# Designing a nanobody against a HicB family protein

The target is a putative RNase H-like HicB family nuclease from Pseudomonadota.

Target sequence: MRYPIAIELGDEEHCYGVVVPDLPGCFSSGDSIDDAITNAHEAVMLHLESYLDQGLAFPKPLPIDEHRKNPEFDGWVWAMVSVDLSQLDDNVERVNITVPKRVLRVIDEGAKRAGENRSSFLAKAGLDAARVALEAAIK

Starting nanobody, numbered sequentially along the chain: QVQLVESGGGLVQPRGSLRLSCAASGFKISSYIMSWYRQAPGKEREMVSTIIGRGGITNYSDSVKGRFTISRDNAKNTVYLHMNSLKPEDTAVYYCNARNNSGNPWGQGTQVTVSS

Folding the sequences together gives this model.
């Protein structure tokens, strides 16, 4: 899964500021573009961990081309942050499940096309389904 | 010396309005991610609103979206939180925060109480 990030270029008086348009409230900064991207990855991972803790669905990322239409980002530099939920092992619960081999092959192919590993793909899909059910039950 | 000083808190009736101010000294607010947080008794500190970038990109928590407005005046080096349609659940100590790679200073807080 990939999230676009927008980077405001720094200068003598300003750090490089980062906004993640698809993750409201996910902000970061850095001393260079490379530093800003590194720090943004950490900020995105922490922000998504909060979504997991609350049982919220991850927001779907829009393409960079859609976000570039927003004039607030005029002159900003764009990059992508790749998210792998398996890298949150310290912040997630490990579970064992049994899945038919044919179903698992389809899941793995789907995960590959989405740019995710098996655990990340399954967790996202399961969370999305659970969130819909929970929202339907909430007043 | 880096310092944030909040003011403008007080007692207000439901559906009332308040404007909080956060005066910064020792740094330029345009160089930082400026935020308002709040902490109600017995609860964790939570983000209320944030403003970032030289053009002033803003974000709000769902609980205040549409009722609160963050703004800043770079010439006065001051960040504001205009709070409208106040509810008893908005009662909290409101903190100003600045963050970048160099630091993460906090103000001392200002109490907002919305009586029922």
């Amino acid at each position: 899964m990939r999230y676009p990030i927008a980077i405001e270029l720094g200068d003598e008086e300003h750090c490089y500021g980062v906004v993640v348009p698809d993750l409201p409230g996910c902000f970061s900064s850095g001393d260079s573009i490379d530093d800003a991207i590194t720090n943004a990855h950490e900020a995105v991972m922490l922000h998504l961990e909060s979504y997991l803790d609350q049982g919220l669905a991850f927001p779907k990322p829009l393409p960079i081309d859609e976000h570039r239409k927003n004039p607030e980002f005029d002159g900003w530099v764009w990059a992508m942050v790749s998210v792998d939920l398996s890298q949150l092992d310290d912040n997630v619960e490990r579970v064992n499940i049994t899945v038919p081999k044919r179903v698992l092959r389809v899941i793995d192919e789907g995960a590959k096309r989405a740019g995710e590993n098996r655990s990340s793909f399954l967790a996202k899909a399961g969370l999305d389904a659970a969130r819909v059910a929970l929202e339907a039950a909430i007043k | 010396q880096v310092q944030l000083v909040e003011s403008g808190g007080g007692l207000v009736q439901p559906r009332g309005s308040l404007r909080l101010s956060c005066a910064a000294s020792g740094f330029k607010i345009s160089s930082y991610i400026m935020s308002w947080y709040r902490q109600a008794p017995g609860k964790e500190r939570e983000m209320v609103s944030t403003i970032i970038g030289r053009g002033g990109i803003t974000n709000y928590s769902d609980s205040v979206k549409g009722r609160f407005t963050i703004s800043r005046d770079n010439a006065k080096n001051t960040v504001y939180l205009h709070m409208n349609s106040l509810k008893p659940e908005d009662t909290a100590v409101y903190y100003c925060n600045a963050r970048n790679n160099s630091g993460n200073p906090w103000g001392q807080g200002t109490q907002v109480t919305v009586s029922s």

Every structure and outcome here is a computed prediction, unconfirmed by experiment.

Round 1. Problem: Could K28S with G53R give the binder a tighter hold on the target? Solution: No, the predicted hold is far looser. In CDR1, K28 forms a salt bridge with target E13, while G53 in CDR2 grazes target E8 and W76. The variant cannot be placed reliably, so lost charge pairing and crowding are only possible causes.

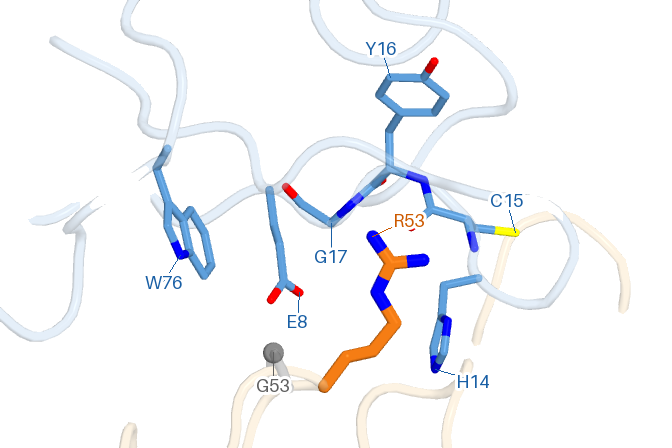
G53R laid onto the earlier pose near target E8, H14 and W76, with the old residue gray, the new one orange and the target blue. In every panel, a dashed line is a polar contact in that particular model; some don't hold up in repeat predictions, and the text doesn't count them.

Round 2. Problem: Does the G55R and I57Y variant outperform the starting design? Solution: It does, with better predicted binding, and both CDR2 substitutions stay. Where glycine only brushes target E8, R55 makes a salt bridge and a backbone hydrogen bond, and also bonds to the backbone of target D74. Y57 keeps isoleucine's contacts with target E72, F73 and W76 and adds V19 and F27. Charge pairing and wider hydrophobic packing could both help, although binder R54 loses its own salt bridge to E8.

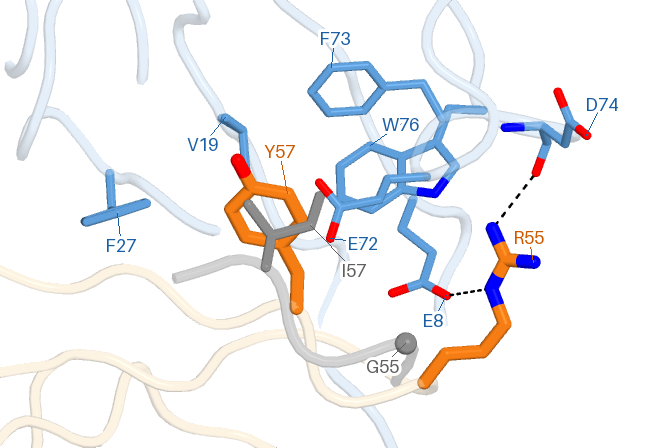
G55R and I57Y with target E8, V19, F27, D74 and W76.

Round 3. Problem: How do R54I and N100T affect the favourability of binding? Solution: It drops sharply in the prediction. Binder R54 rests against target H14 and bonds through its backbone to E8, whereas N100 in CDR3 hardly meets target S29. Losing arginine beside an acidic stretch may matter, but the variant has no trustworthy pose to check.

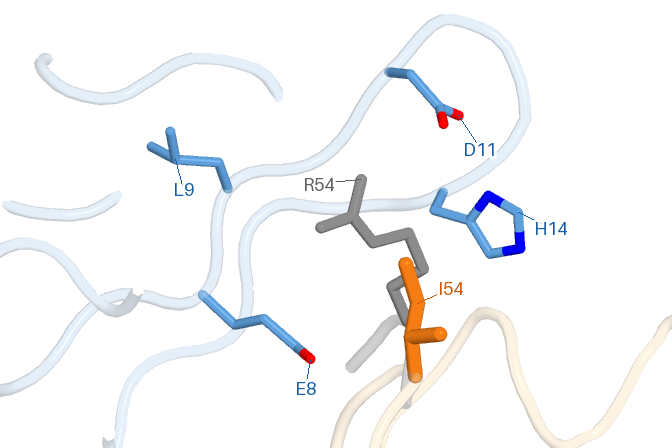
R54I beside target E8, L9, D11 and H14.

Round 4. Problem: Does the S30G variant bind less well than the best design so far? Solution: No, it is predicted to bind better, and G30 is kept. This CDR1 position gives up serine's contacts with target E13 and H14 but retains its backbone hydrogen bond to C15. Binder framework residue N74 now bonds to H14, and binder R54 to the backbone of target L9. Removing the side chain may let this target loop settle more comfortably.

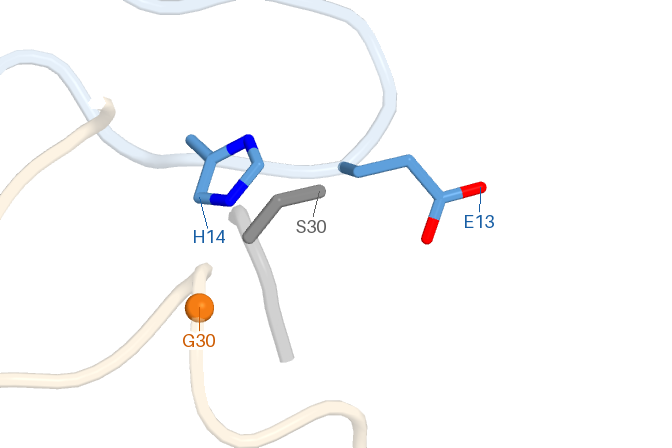
S30G beside target E13 and H14.

Round 5. Problem: Could Y57W with N100L tighten the hold? Solution: No, the modelled hold is much looser. Tryptophan gains a hydrogen bond to target E72 but loses tyrosine's contact with F73, and L100 loses asparagine's faint touch on target S29. The larger ring may fit poorly, though either substitution could be responsible.

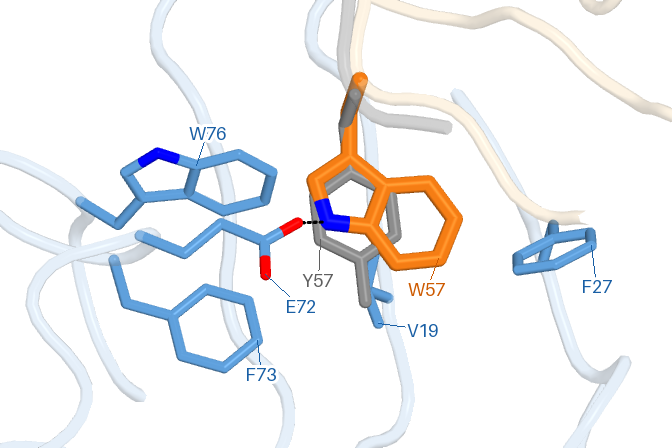
Y57W among target V19, F27, E72, F73 and W76.

Round 6. Problem: Is it fair to say that G53F outperforms the best design so far? Solution: No, it is predicted to underperform badly. Glycine lightly touches target E8, H14 and C15, while phenylalanine presses on C15, G17, V18 and V19. The binder shifts and its G30 loses the backbone bond to C15, suggesting there is no room for the ring.

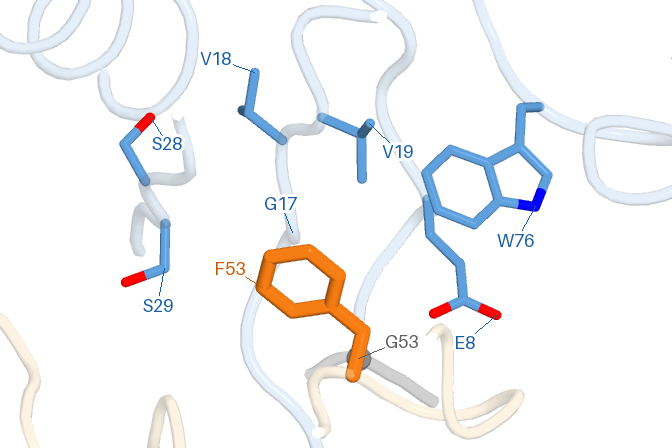
G53F near target G17, V18 and V19.

Round 7. Problem: What do G30L and R55K do to the favourability of binding? Solution: It is computed to fall steeply. Of arginine's contacts with target E8 and D74, K55 keeps only the backbone bond to E8, perhaps because lysine lacks the broad guanidinium group. L30 trades the bond to target C15 for packing on H14, which loses its bond to binder N74.

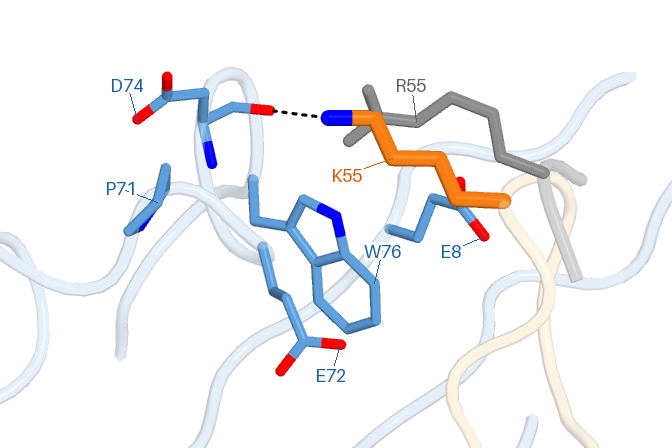
R55K near target E8, D74 and W76.

Round 8. Problem: Does Y57I bind less well than the best design so far? Solution: Yes, far less well in the prediction. Isoleucine still meets target V19, E72 and W76 but misses F27 and F73. This reversal isolates the value of tyrosine, whose ring probably spans the aromatic patch better.

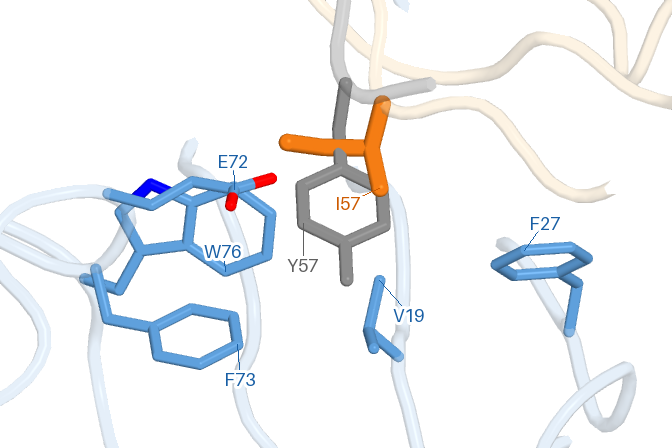
Y57I among target V19, F27, E72, F73 and W76.

Round 9. Problem: Could G30S with R99Y strengthen the grip? Solution: No, the expected grip is far weaker. Serine regains target E13 and H14 while binder N74 lets go of H14, undoing round 4. In CDR3, tyrosine loses arginine's hydrogen bond to the backbone of target F27 and merely skims S29, which may add to the cost.

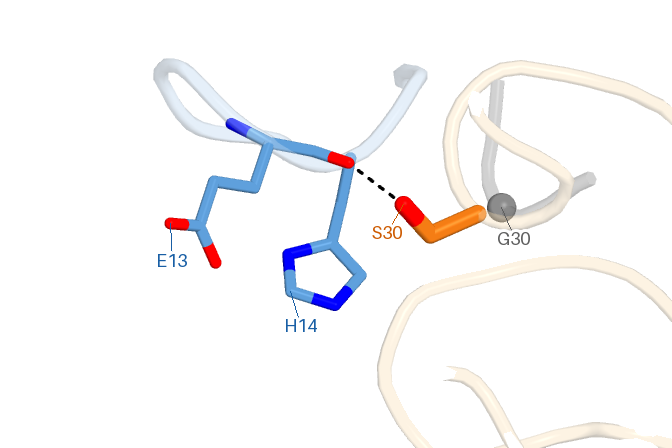
G30S beside target E13 and H14.

Round 10. Problem: Does G30T with S31P outperform the best design so far? Solution: No, its predicted binding is far worse. T30 contacts target E13 and H14 but loses the backbone bond to C15. P31, like serine, has little contact with the target, though its rigid ring may distort CDR1.

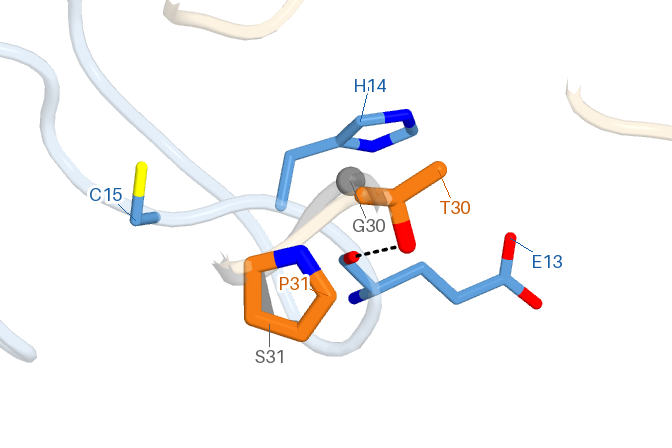
G30T and S31P beside target E13, H14 and C15.

Round 11. Problem: How does the favourability of binding respond to G30H with R54K? Solution: It goes down in the prediction. K54 exchanges a hydrogen bond to the backbone of target L9 for a salt bridge with D11. H30 keeps the bond to target C15 but leans on H14, and binder N74 again loses that partner. The new contacts apparently fail to repay the losses.

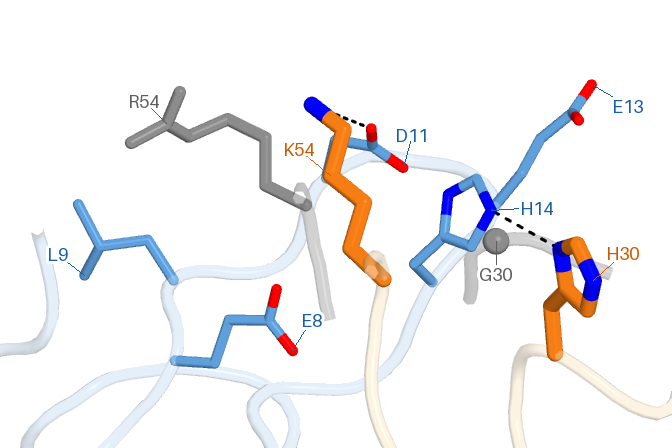
G30H and R54K with target E8, L9, D11 and H14.

Round 12. Problem: Does G53K bind less well than the best design so far? Solution: Yes, it is predicted to bind far less well. No dependable pose emerges, but glycine's position close to target E8, H14 and C15 suggests that lysine is too large.

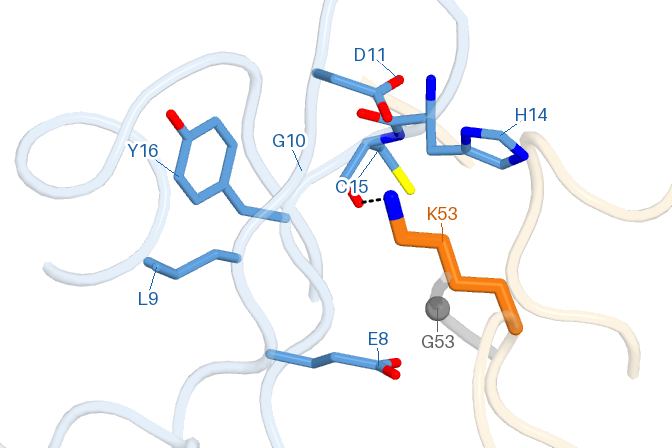
G53K near target E8, D11, H14 and C15.

Round 13. Problem: Could R54N with Y57Q give a firmer hold? Solution: No, the computed hold is far looser. The pair removes both the arginine lying against target H14 and the ring covering the aromatic patch. Smaller amides may replace neither, though the pose is too uncertain to tell.

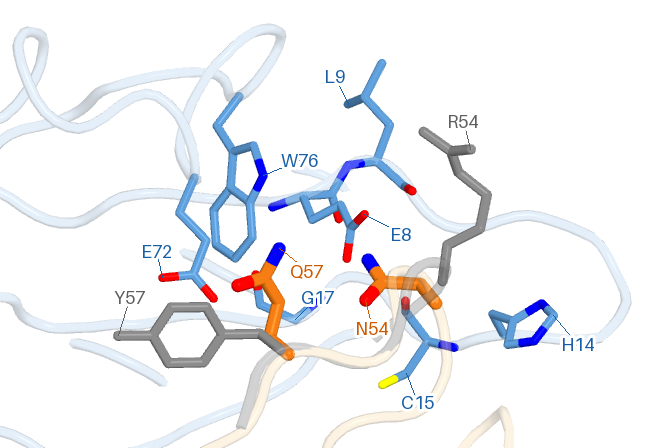
R54N and Y57Q laid onto the earlier pose near target E8, H14, E72 and W76.

Round 14. Problem: Can G53H be said to outperform the best design so far? Solution: No, it falls far short in predicted binding. The variant has no reliable placement, and crowding where glycine approaches target E8, H14 and C15 is again a likely cause.

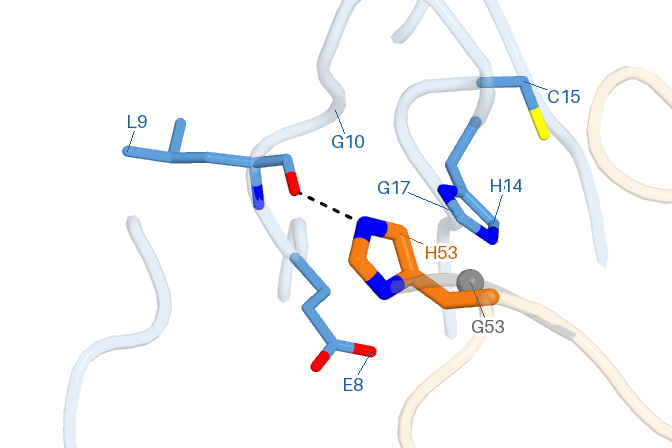
G53H near target E8, H14, C15 and G17.

Round 15. Problem: How does Y57E affect the favourability of binding? Solution: It is predicted to drop greatly. Glutamate keeps target V19 and F27 but loses E72, F73 and W76, and binder R55 loses its salt bridge to target E8. A negative charge probably suits neither the aromatic patch nor its acidic rim.

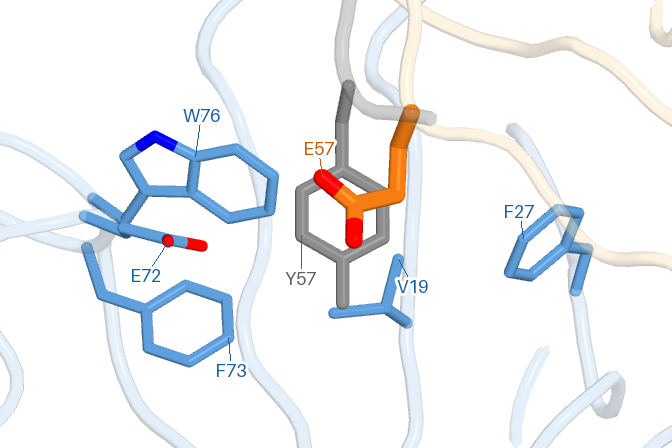
Y57E among target V19, F27, E72, F73 and W76.

Round 16. Problem: Does I52Q bind less well than the best design so far? Solution: Yes, modelled binding is much weaker. This CDR2 position swaps packing against target G17 for a hydrogen bond to the backbone of V18, and binder Y57 loses target F27. The spot seems to prefer a nonpolar side chain.

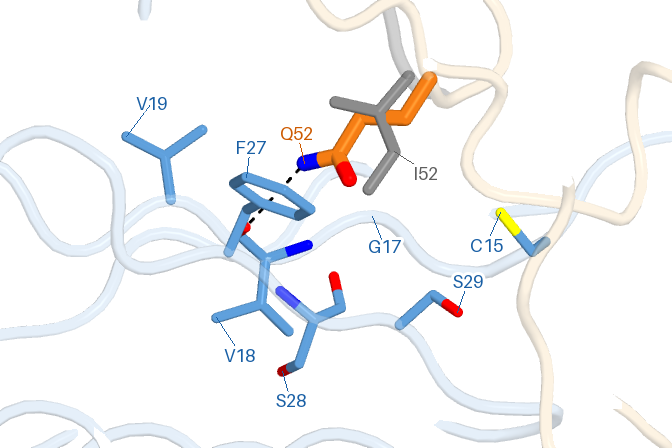
I52Q near target G17, V18 and F27.

Round 17. Problem: Could K28R with Y57M tighten the hold? Solution: No, the predicted hold is far looser. R28 turns lysine's slight contact with target E13 into a salt bridge, but methionine misses target F27 while keeping tyrosine's other partners. Incomplete coverage of the patch is a plausible cause, as in round 8.

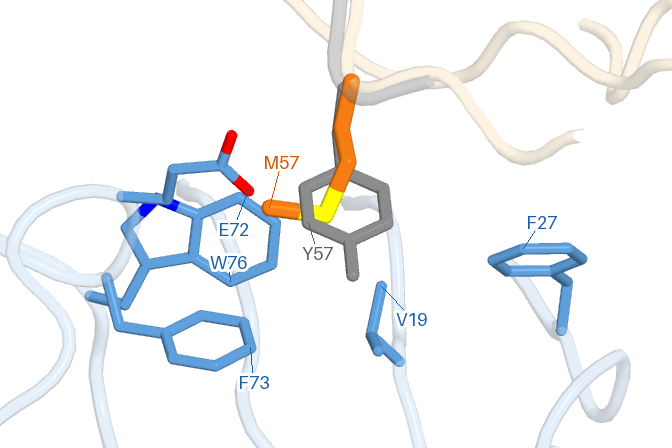
Y57M among target V19, F27, E72, F73 and W76.

Round 18. Problem: Does S31K with I52L outperform the best design so far? Solution: Yes, predicted binding improves, and both substitutions stay. Where serine only grazes the target loop, K31 lies against its E13 and H14 and bonds to the backbone of D11. L52 keeps target G17 and also reaches F27. Lysine may suit the acidic loop and leucine the aromatic surface, but their contributions cannot be separated.

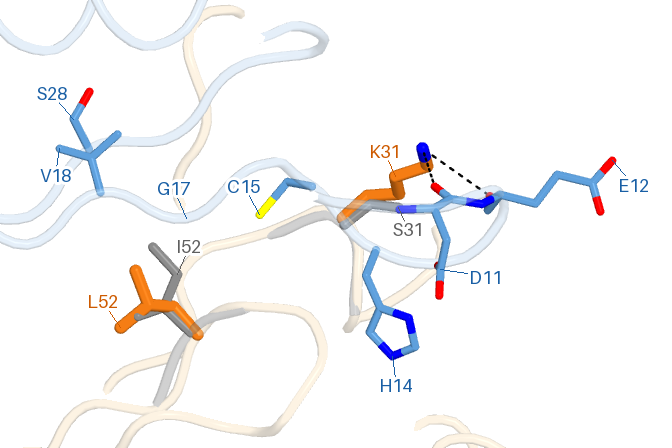
S31K and I52L with target D11, H14, G17 and V18.

The best design overall carries S30G, S31K, I52L, G55R and I57Y. It has a confidently modelled interface and is predicted to bind far better than the start.

Final sequence: QVQLVESGGGLVQPRGSLRLSCAASGFKIGKYIMSWYRQAPGKEREMVSTILGRRGYTNYSDSVKGRFTISRDNAKNTVYLHMNSLKPEDTAVYYCNARNNSGNPWGQGTQVTVSS

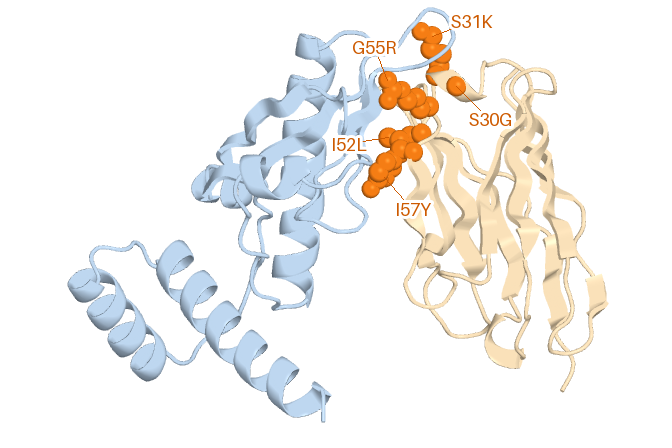
The final complex, with the target pale blue, the binder pale orange and side chains that differ from the start as orange spheres.

What does this target want from a binder? Along its acidic stretch from E8 to E13, the predictions favour long, positive side chains: binder K28, K31, R54 and R55. Over target V19, F27, E72, F73 and W76, they favour tyrosine at binder position 57, the only residue tried that covers the whole patch. Nonpolar L52 joins binder I33, T50 and N59 around target F27, while binder R99 bonds to that residue's backbone.

The predictions also favour glycine at binder positions 30 and 53, apparently to leave room around target H14 and C15. They argue against bulk at either position, a polar amide at 52 and a negative charge at 57. Replacing the binder's arginines at 54, 55 or 99 also looks unfavourable, though that evidence comes only from paired substitutions.